The target is a tetratricopeptide repeat protein, a type of fold built from stacked pairs of helices. Its binding site spans several helices and a connecting loop, with nonpolar side chains lying among charged ones.

Target sequence: MEDMRALSYGLGQQYFEERDYRGAIRALAPIVEETPEDVGTRLLLARAYYHAALLKPAEEQLREVLQREPTESYAHLMMARTLERQSRADEAGKHRRIVAALTGDEDHLQPHRP

Starting design, a 65-residue minibinder: MPGMTFVEALNSLDPEEDARLIAILREEPPDQKRALLRFFVEYAERNGVRVDDDFGEAWRREPAA

Computed backbone of the complex, before any changes:
């Protein structure tokens, strides 16, 4: 079980690096289903969904990351970016303020959208 | 009765509550995770809602710094 998860994680990571985000999703989604507490893998899965423009699934994974690790500043940043792409700026702003406070970097208050 | 998730609780804050949360975090408490979770536990108690078990469980699993 651990060996299969480590292999699948490695494949997911490799697919992500190759910008094969659907391949990354296929490799990573079973891991988070079997091991719901694996925040690191879940965050990588959320990033894969985000880049694949599957914004609702990305948001769902980020909610689960933040439920377990509410001070994970990168998850707040990714949630903000995911919400902005869905035109939900007010909700995104809440996450950006938290990122700025957690990191001490006011630059995160600004959307990074073109 | 199921409790609020963290993101649900965050989205439920009015502007004064939101500003208070941000002010707490900007004071850079020694344990920001504990400060955040305490804020939402107190929010839940003031508003008569339950905190979801995963919310509290994630906090309890963090090792003491």
């Amino acid at each position: 079980m651990e060996d299969m998860r480590a292999l699948s994680y490695g494949l997911g990571q490799q697919y992500f690096e190759e910008r094969d985000y659907r391949g990354a999703i296929r490799a990573l989604a079973p891991i988070v289903e079997e091991t719901p507490e694996d925040v690191g893998t879940r965050l990588l899965l959320a990033r894969a969904y985000y880049h694949a423009a599957l914004l609702k699934p990305a948001e769902e994974q980020l909610r689960e990351v933040l439920q377990r690790e509410p001070t994970e500043s990168y998850a707040h940043l990714m949630m903000a970016r995911t919400l902005e792409r869905q035109s939900r700026a007010d909700e995104a702003g809440k996450h950006r303020r938290i990122v700025a406070a957690l990191t001490g970097d006011e630059d995160h208050l600004q959307p990074h959208r073109p | 009765m199921p409790g609020m998730t963290f993101v649900e609780a965050l989205n439920s804050l009015d502007p004064e509550e939101d500003a208070r949360l941000i002010a707490i975090l900007r004071e850079e408490p020694p344990d920001q995770k504990r400060a955040l979770l305490r804020f939402f536990v107190e929010y839940a108690e003031r508003n008569g809602v339950r905190v979801d078990d995963d919310f509290g469980e994630a906090w309890r699993r963090e090792p003491a710094a």

From the binder's first helix, Phe6, Val7 and Leu10 lie across a target surface that includes Leu66, Pro70 and Ile98. The second helix covers the target's Arg97, Ile98 and Ala101, and the third reaches its Glu69–Thr71 loop. All structures and binding outcomes here are predicted, not measured. Each mutant is made from and compared with the reference, the best design so far.

By the model's reckoning, Leu25→Met in the binder's second helix gives a weaker binder than the starting design. Leucine rests against the target's Ala101, and methionine reaches Leu102 as well. The added contact may not repay the cost of ordering a more flexible side chain.

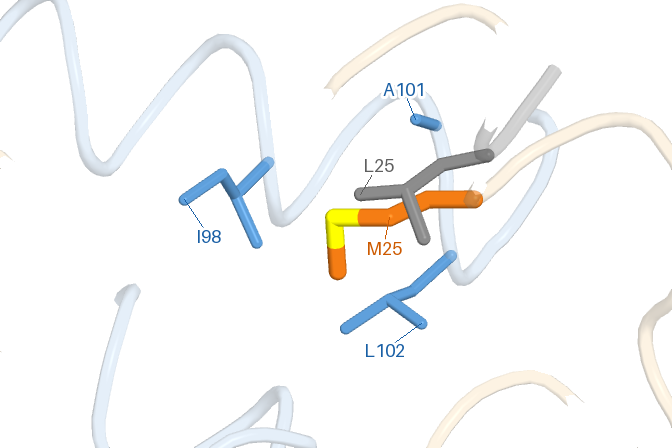
Leu25→Met, with the old side chain gray, the new one orange, and the target's Ile98, Ala101 and Leu102 blue. Dashes in these pictures mark polar contacts in a single prediction; the text follows the consensus of the predictions, so the two can differ.

Under Gln32→Glu, in the third helix, predicted binding is worse. Both side chains lie against the target's Leu102. Since their shapes are nearly the same, the likely cost is placing a charge beside a nonpolar surface.

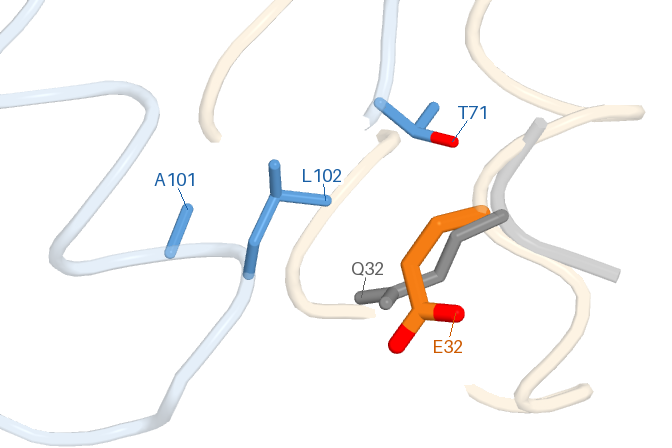
Gln32→Glu beside the target's Thr71, Ala101 and Leu102.

The affinity of the fourth-helix mutant Phe55→Glu is estimated to be lower than that of the reference. Phenylalanine only grazes the target's Gln67, and glutamate makes no lasting contact. The binder shifts, with Lys33 and Leu36 losing contacts to the target loop while the first helix gains others. The ring may help support the binder's own fold.

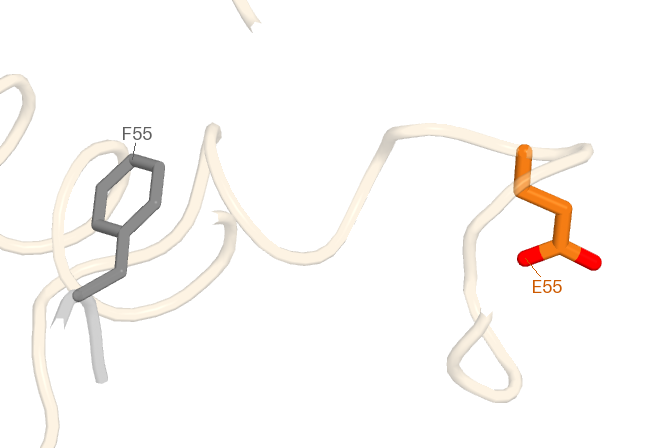
Phe55→Glu, with the old binder laid onto the new pose.

The model makes Asn11→Gly, in the first helix, a far weaker binder. Asparagine lightly touches the target's Arg63, Glu91 and Lys94, whereas the mutant cannot be placed on the target reliably. Glycine favors helices poorly and may loosen the segment carrying Phe6, Val7 and Leu10.

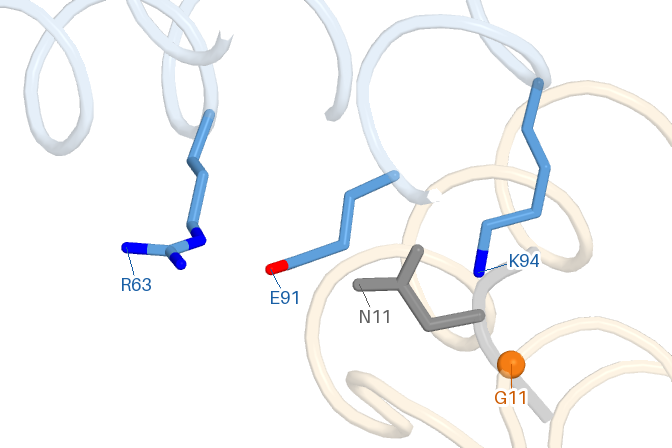
Asn11→Gly near the target's Arg63, Glu91 and Lys94.

With Val7→Tyr, in the same helix, computed binding is worse. Valine fits against the target's Arg63 and Leu66. Tyrosine keeps Arg63 but trades Leu66 for Met79, which suggests that a compact side chain suits this surface better than a long aromatic one.

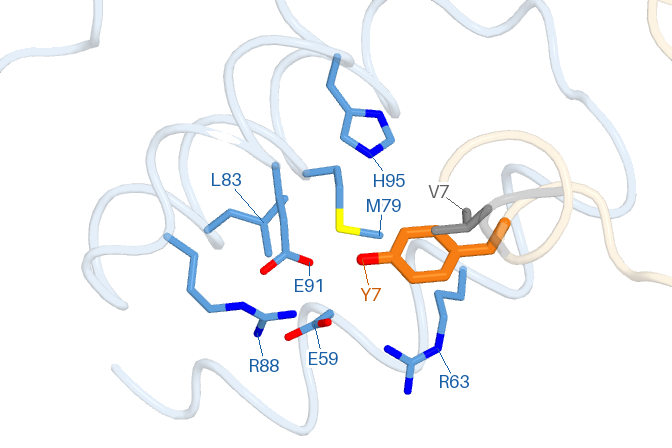
Val7→Tyr among target residues including Arg63, Met79 and His95.

For Leu37→Val, in the third helix, estimated affinity is close to that of the reference. Neither side chain holds a steady target contact, which may explain the tolerance. The binder's Leu10 and Asn11 gain contacts with the target's His95 and Glu91, respectively, without evident benefit, and the replacement is not kept.

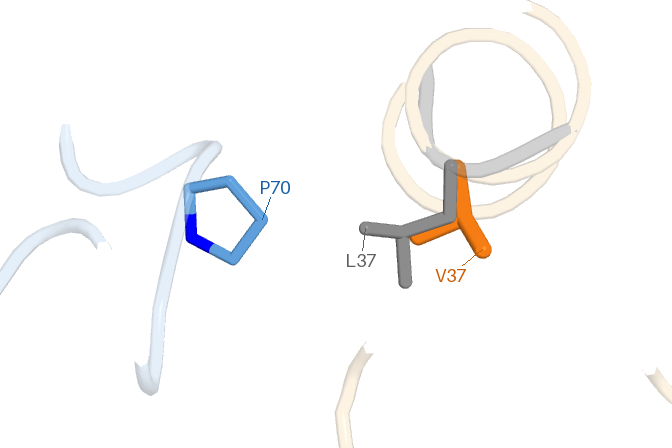
Leu37→Val near the target's Pro70.

As modelled, Phe6→Ser in the first helix yields a far weaker binder. The phenyl ring sits against the target's Leu66, Pro70 and His76, and the residue has a backbone hydrogen bond with Gln67. The mutant has no dependable predicted placement, probably because small, polar serine cannot cover this patch.

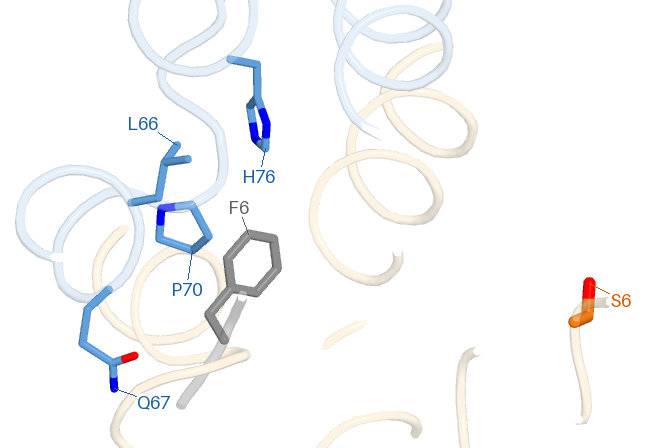
Phe6→Ser laid onto the earlier pose, by the target's Leu66, Gln67, Pro70 and His76.

Under Leu21→Tyr, in the second helix, binding is expected to be far worse. Tyrosine presses against the target's Ile98, which leucine only brushes. However, the binder's Arg26 loses Ala101 and its salt bridge to Glu106, and its Lys33 leaves Thr71. The larger ring may wedge neighboring parts of the interface apart.

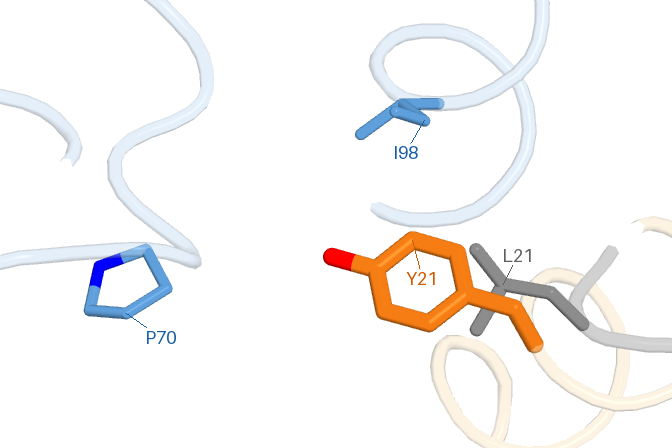
Leu21→Tyr beside the target's Pro70 and Ile98.

The Phe6→Asp mutant's estimated affinity is far below that of the reference. The ring that covers the target's Leu66, Pro70 and His76 is gone, and no convincing complex emerges. Burying a carboxylate here would presumably add the cost of stripping away its water.

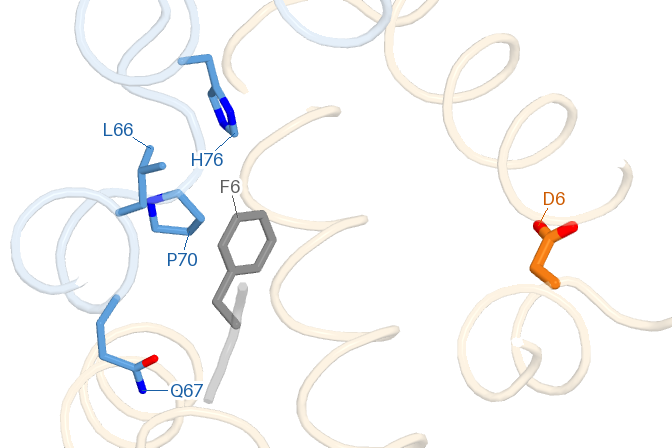
Phe6→Asp laid onto the earlier pose, by the target's Leu66, Gln67, Pro70 and His76.

By the model's reckoning, Asp18→Gln in the second helix gives a much weaker binder. Aspartate forms salt bridges with the target's Lys94 and Arg97, while neutral glutamine hardly engages either. Negative charge appears to be what this basic patch rewards.

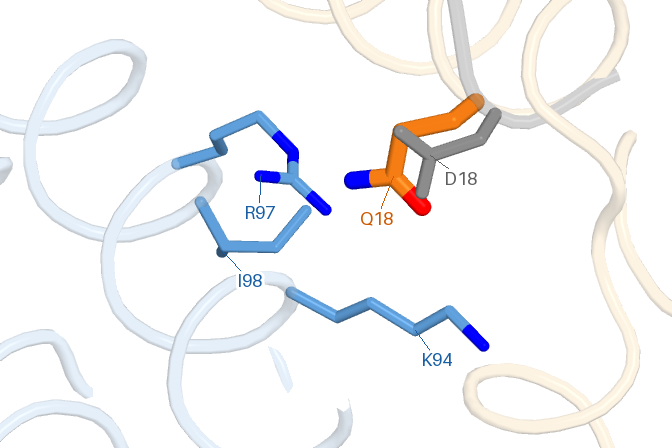
Asp18→Gln facing the target's Lys94, Arg97 and Ile98.

With Leu10→Trp, in the first helix, predicted binding is far worse. Leucine nestles against the target's Lys94 and Ile98, but the model cannot settle on a position for the mutant. The indole is probably too bulky for the space.

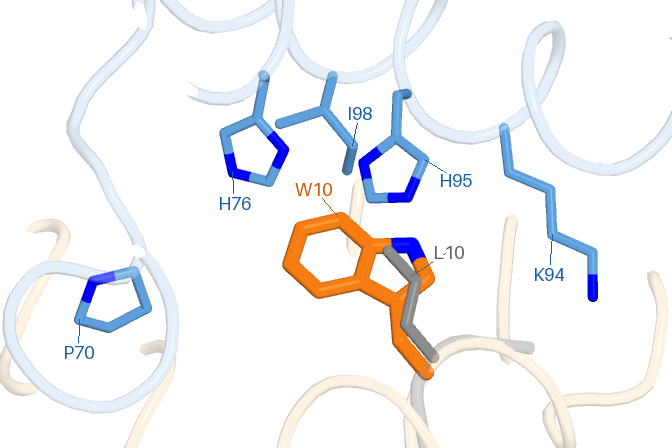
Leu10→Trp among the target's Pro70, His76, Lys94, His95 and Ile98.

The affinity of the third-helix mutant Glu45→Arg is estimated to be far higher, and it becomes the reference. Neither residue steadily contacts the target, yet the binder shifts. Its Leu10 gains a backbone hydrogen bond with Lys94 and contact with His95, and its Asn11 hydrogen-bonds to Glu91. In exchange, the binder's Phe6 leaves Leu66, Asp18 loses its bridge to Lys94, and Arg26 leaves Ala101. The charge reversal may act through the binder's fold or overall electrostatics. The new contacts alone do not explain the result, since Leu37→Val gains some of them too. Arg45 is carried forward.

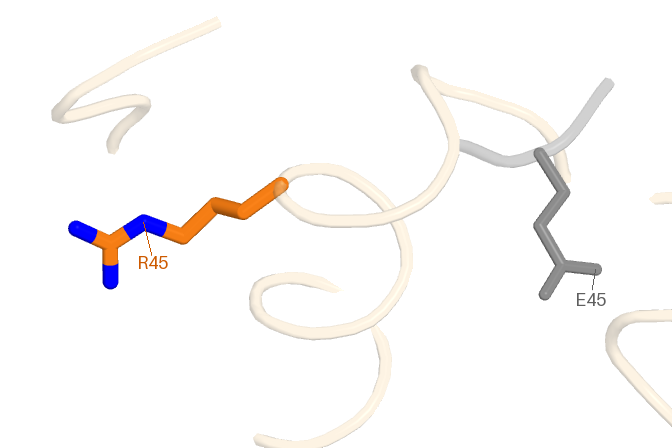
Glu45→Arg, with the old binder laid onto the new pose.

The model rates the adjacent Ala44→Val mutant about as good a binder as the new reference, and it is not kept. Neither side chain engages the target steadily. The binder's Lys33 loses a hydrogen bond to the backbone of the target's Ala101, apparently at little cost.

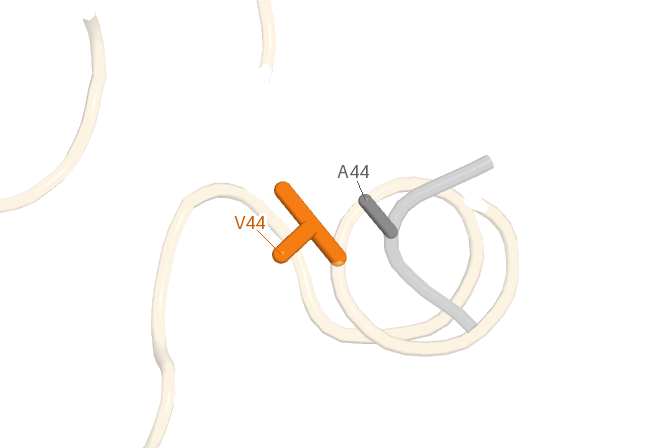
Ala44→Val, with no target residue close enough to draw.

Under Leu13→Tyr, in the loop after the first helix, computed binding is far worse. Leu13 has a backbone hydrogen bond with the target's Lys94, whereas the mutant's placement is uncertain. The bond does not itself require leucine, so the ring may instead disturb the loop's shape.

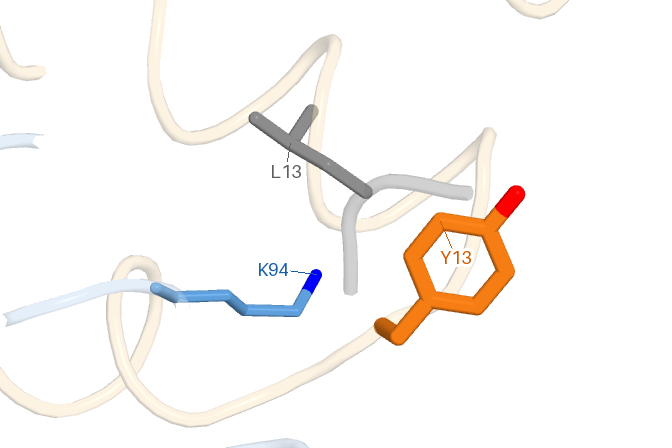
Leu13→Tyr laid onto the earlier pose, near the target's Lys94.

For Arg38→Pro, in the third helix, estimated affinity is far lower. Arginine hydrogen-bonds to the backbone of the target's Arg68 and lies against Pro70. Proline does neither, and the binder shifts, regaining some starting contacts while its Leu10 loses packing against Lys94 and His95. Lacking an amide hydrogen, proline probably also distorts the helix.

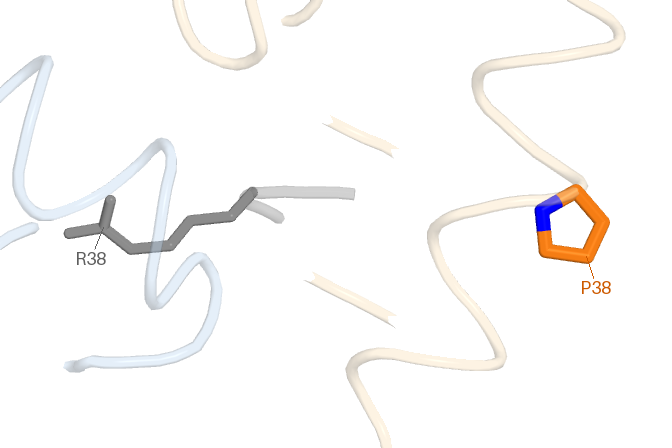
Arg38→Pro, with the old binder laid onto the new pose.

As modelled, Glu8→Trp in the first helix makes a far weaker binder. Glutamate only skims the target's Arg63, yet the mutant yields no reliable complex. So slight a contact explains little, though lost charge attraction or added bulk could contribute.

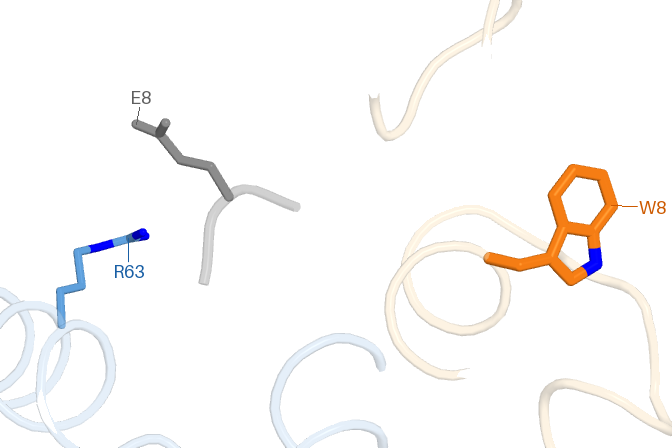
Glu8→Trp laid onto the earlier pose, near the target's Arg63.

With Glu8→Lys, binding is predicted to be far worse. Lysine likewise only skims the target's Arg63, but the binder moves. Despite gains elsewhere, its Leu10 loses the hydrogen bond with Lys94, and its Lys33 leaves Ala101 and Leu102. Both replacements of Glu8 remove a negative charge near Arg63, suggesting an attraction that matters even without a salt bridge.

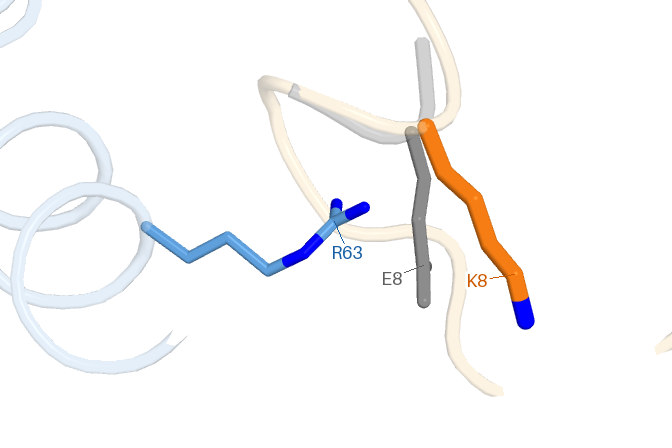
Glu8→Lys near the target's Arg63.

The Phe6→Leu mutant's affinity is estimated to be far lower. In the current reference, phenylalanine meets the target's Pro70, His76 and Ile98. Leucine keeps Pro70 and the backbone hydrogen bond with Gln67 and picks up Leu66, but misses His76 and Ile98. The binder's Leu10 also loses packing. Together with the serine and aspartate mutants, this implies a need for the ring's size and shape as well as its nonpolar character.

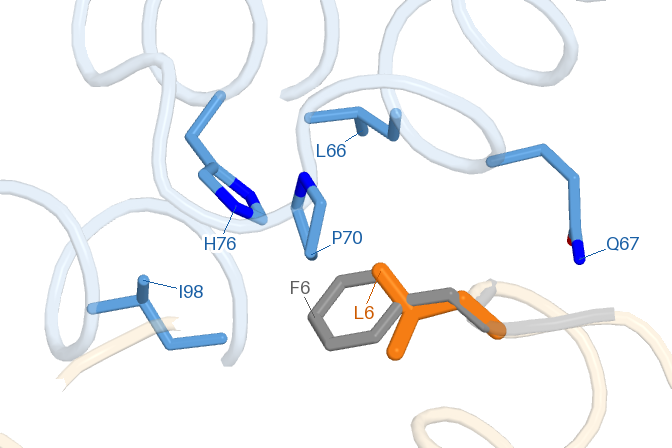
Phe6→Leu among the target's Leu66, Gln67, Pro70, His76 and Ile98.

By the model's reckoning, Glu17→Asp in the second helix gives a stronger binder, which becomes the reference. Neither acid holds a target contact, but the binder's Arg26 regains the salt bridge to the target's Glu106 seen in the starting design. The shorter side chain may adjust how the helix sits. The bridge is no guarantee of improvement, since it also appears with Phe6→Leu.

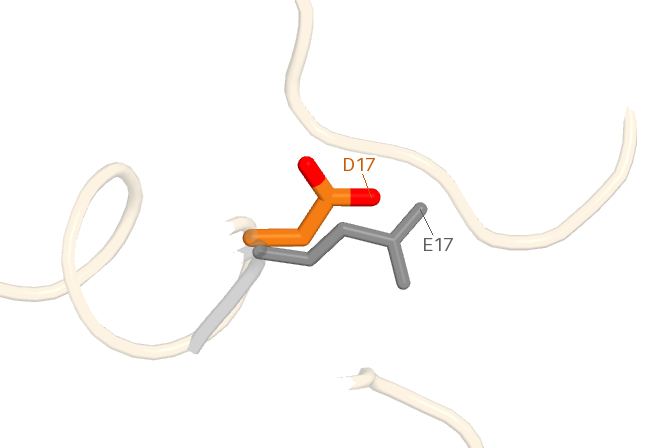
Glu17→Asp, with no target residue close enough to draw.

The best design overall is Glu17→Asp/Glu45→Arg. It is predicted to bind far better than the starting design, and its interface is modelled with confidence.

Final sequence: MPGMTFVEALNSLDPEDDARLIAILREEPPDQKRALLRFFVEYARRNGVRVDDDFGEAWRREPAA

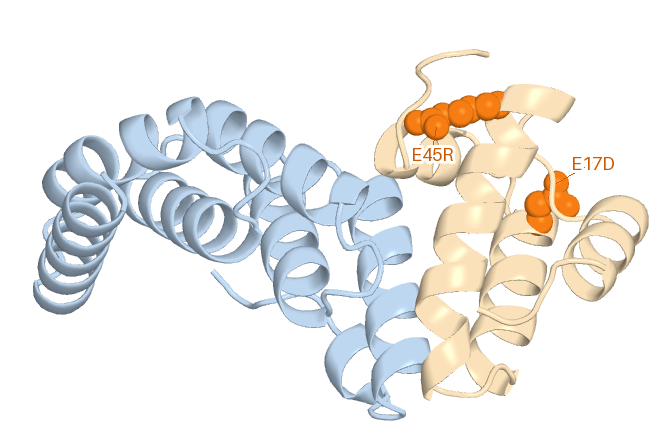
The final complex, with the target pale blue, the binder pale orange, and the side chains of Glu17→Asp/Glu45→Arg as orange spheres.

Against this target, the predictions favor a closely fitted nonpolar center. The binder's first helix supplies aromatic Phe6 for the target's Pro70 and His76, compact Val7 for Arg63, Leu66 and His95, and medium-sized Leu10 for Lys94, His95 and Ile98. From the second helix, aliphatic Ile22 and Leu25 cover the target's surface from Arg97 to Leu102.

Around this center they favor complementary polar groups. The binder's acidic Asp18 pairs with Arg97, and its Glu8 is best left acidic. In the final model, the binder's Arg26 and Arg34 pair with the target's Glu106 and Glu69, while its Asn11, Leu13 and Arg38 form hydrogen bonds with Glu91, Lys94 and Arg68, respectively. Arg45 and Asp17 are preferred although neither steadily touches the target.

The predictions disfavor removing the ring at binder position 6, putting bulky aromatics at 7, 8, 10, 13 or 21, and neutralizing Asp18. They also count against lysine at 8, methionine at 25, glutamate at 32 or 55, and the helix-weakening residues glycine at 11 and proline at 38.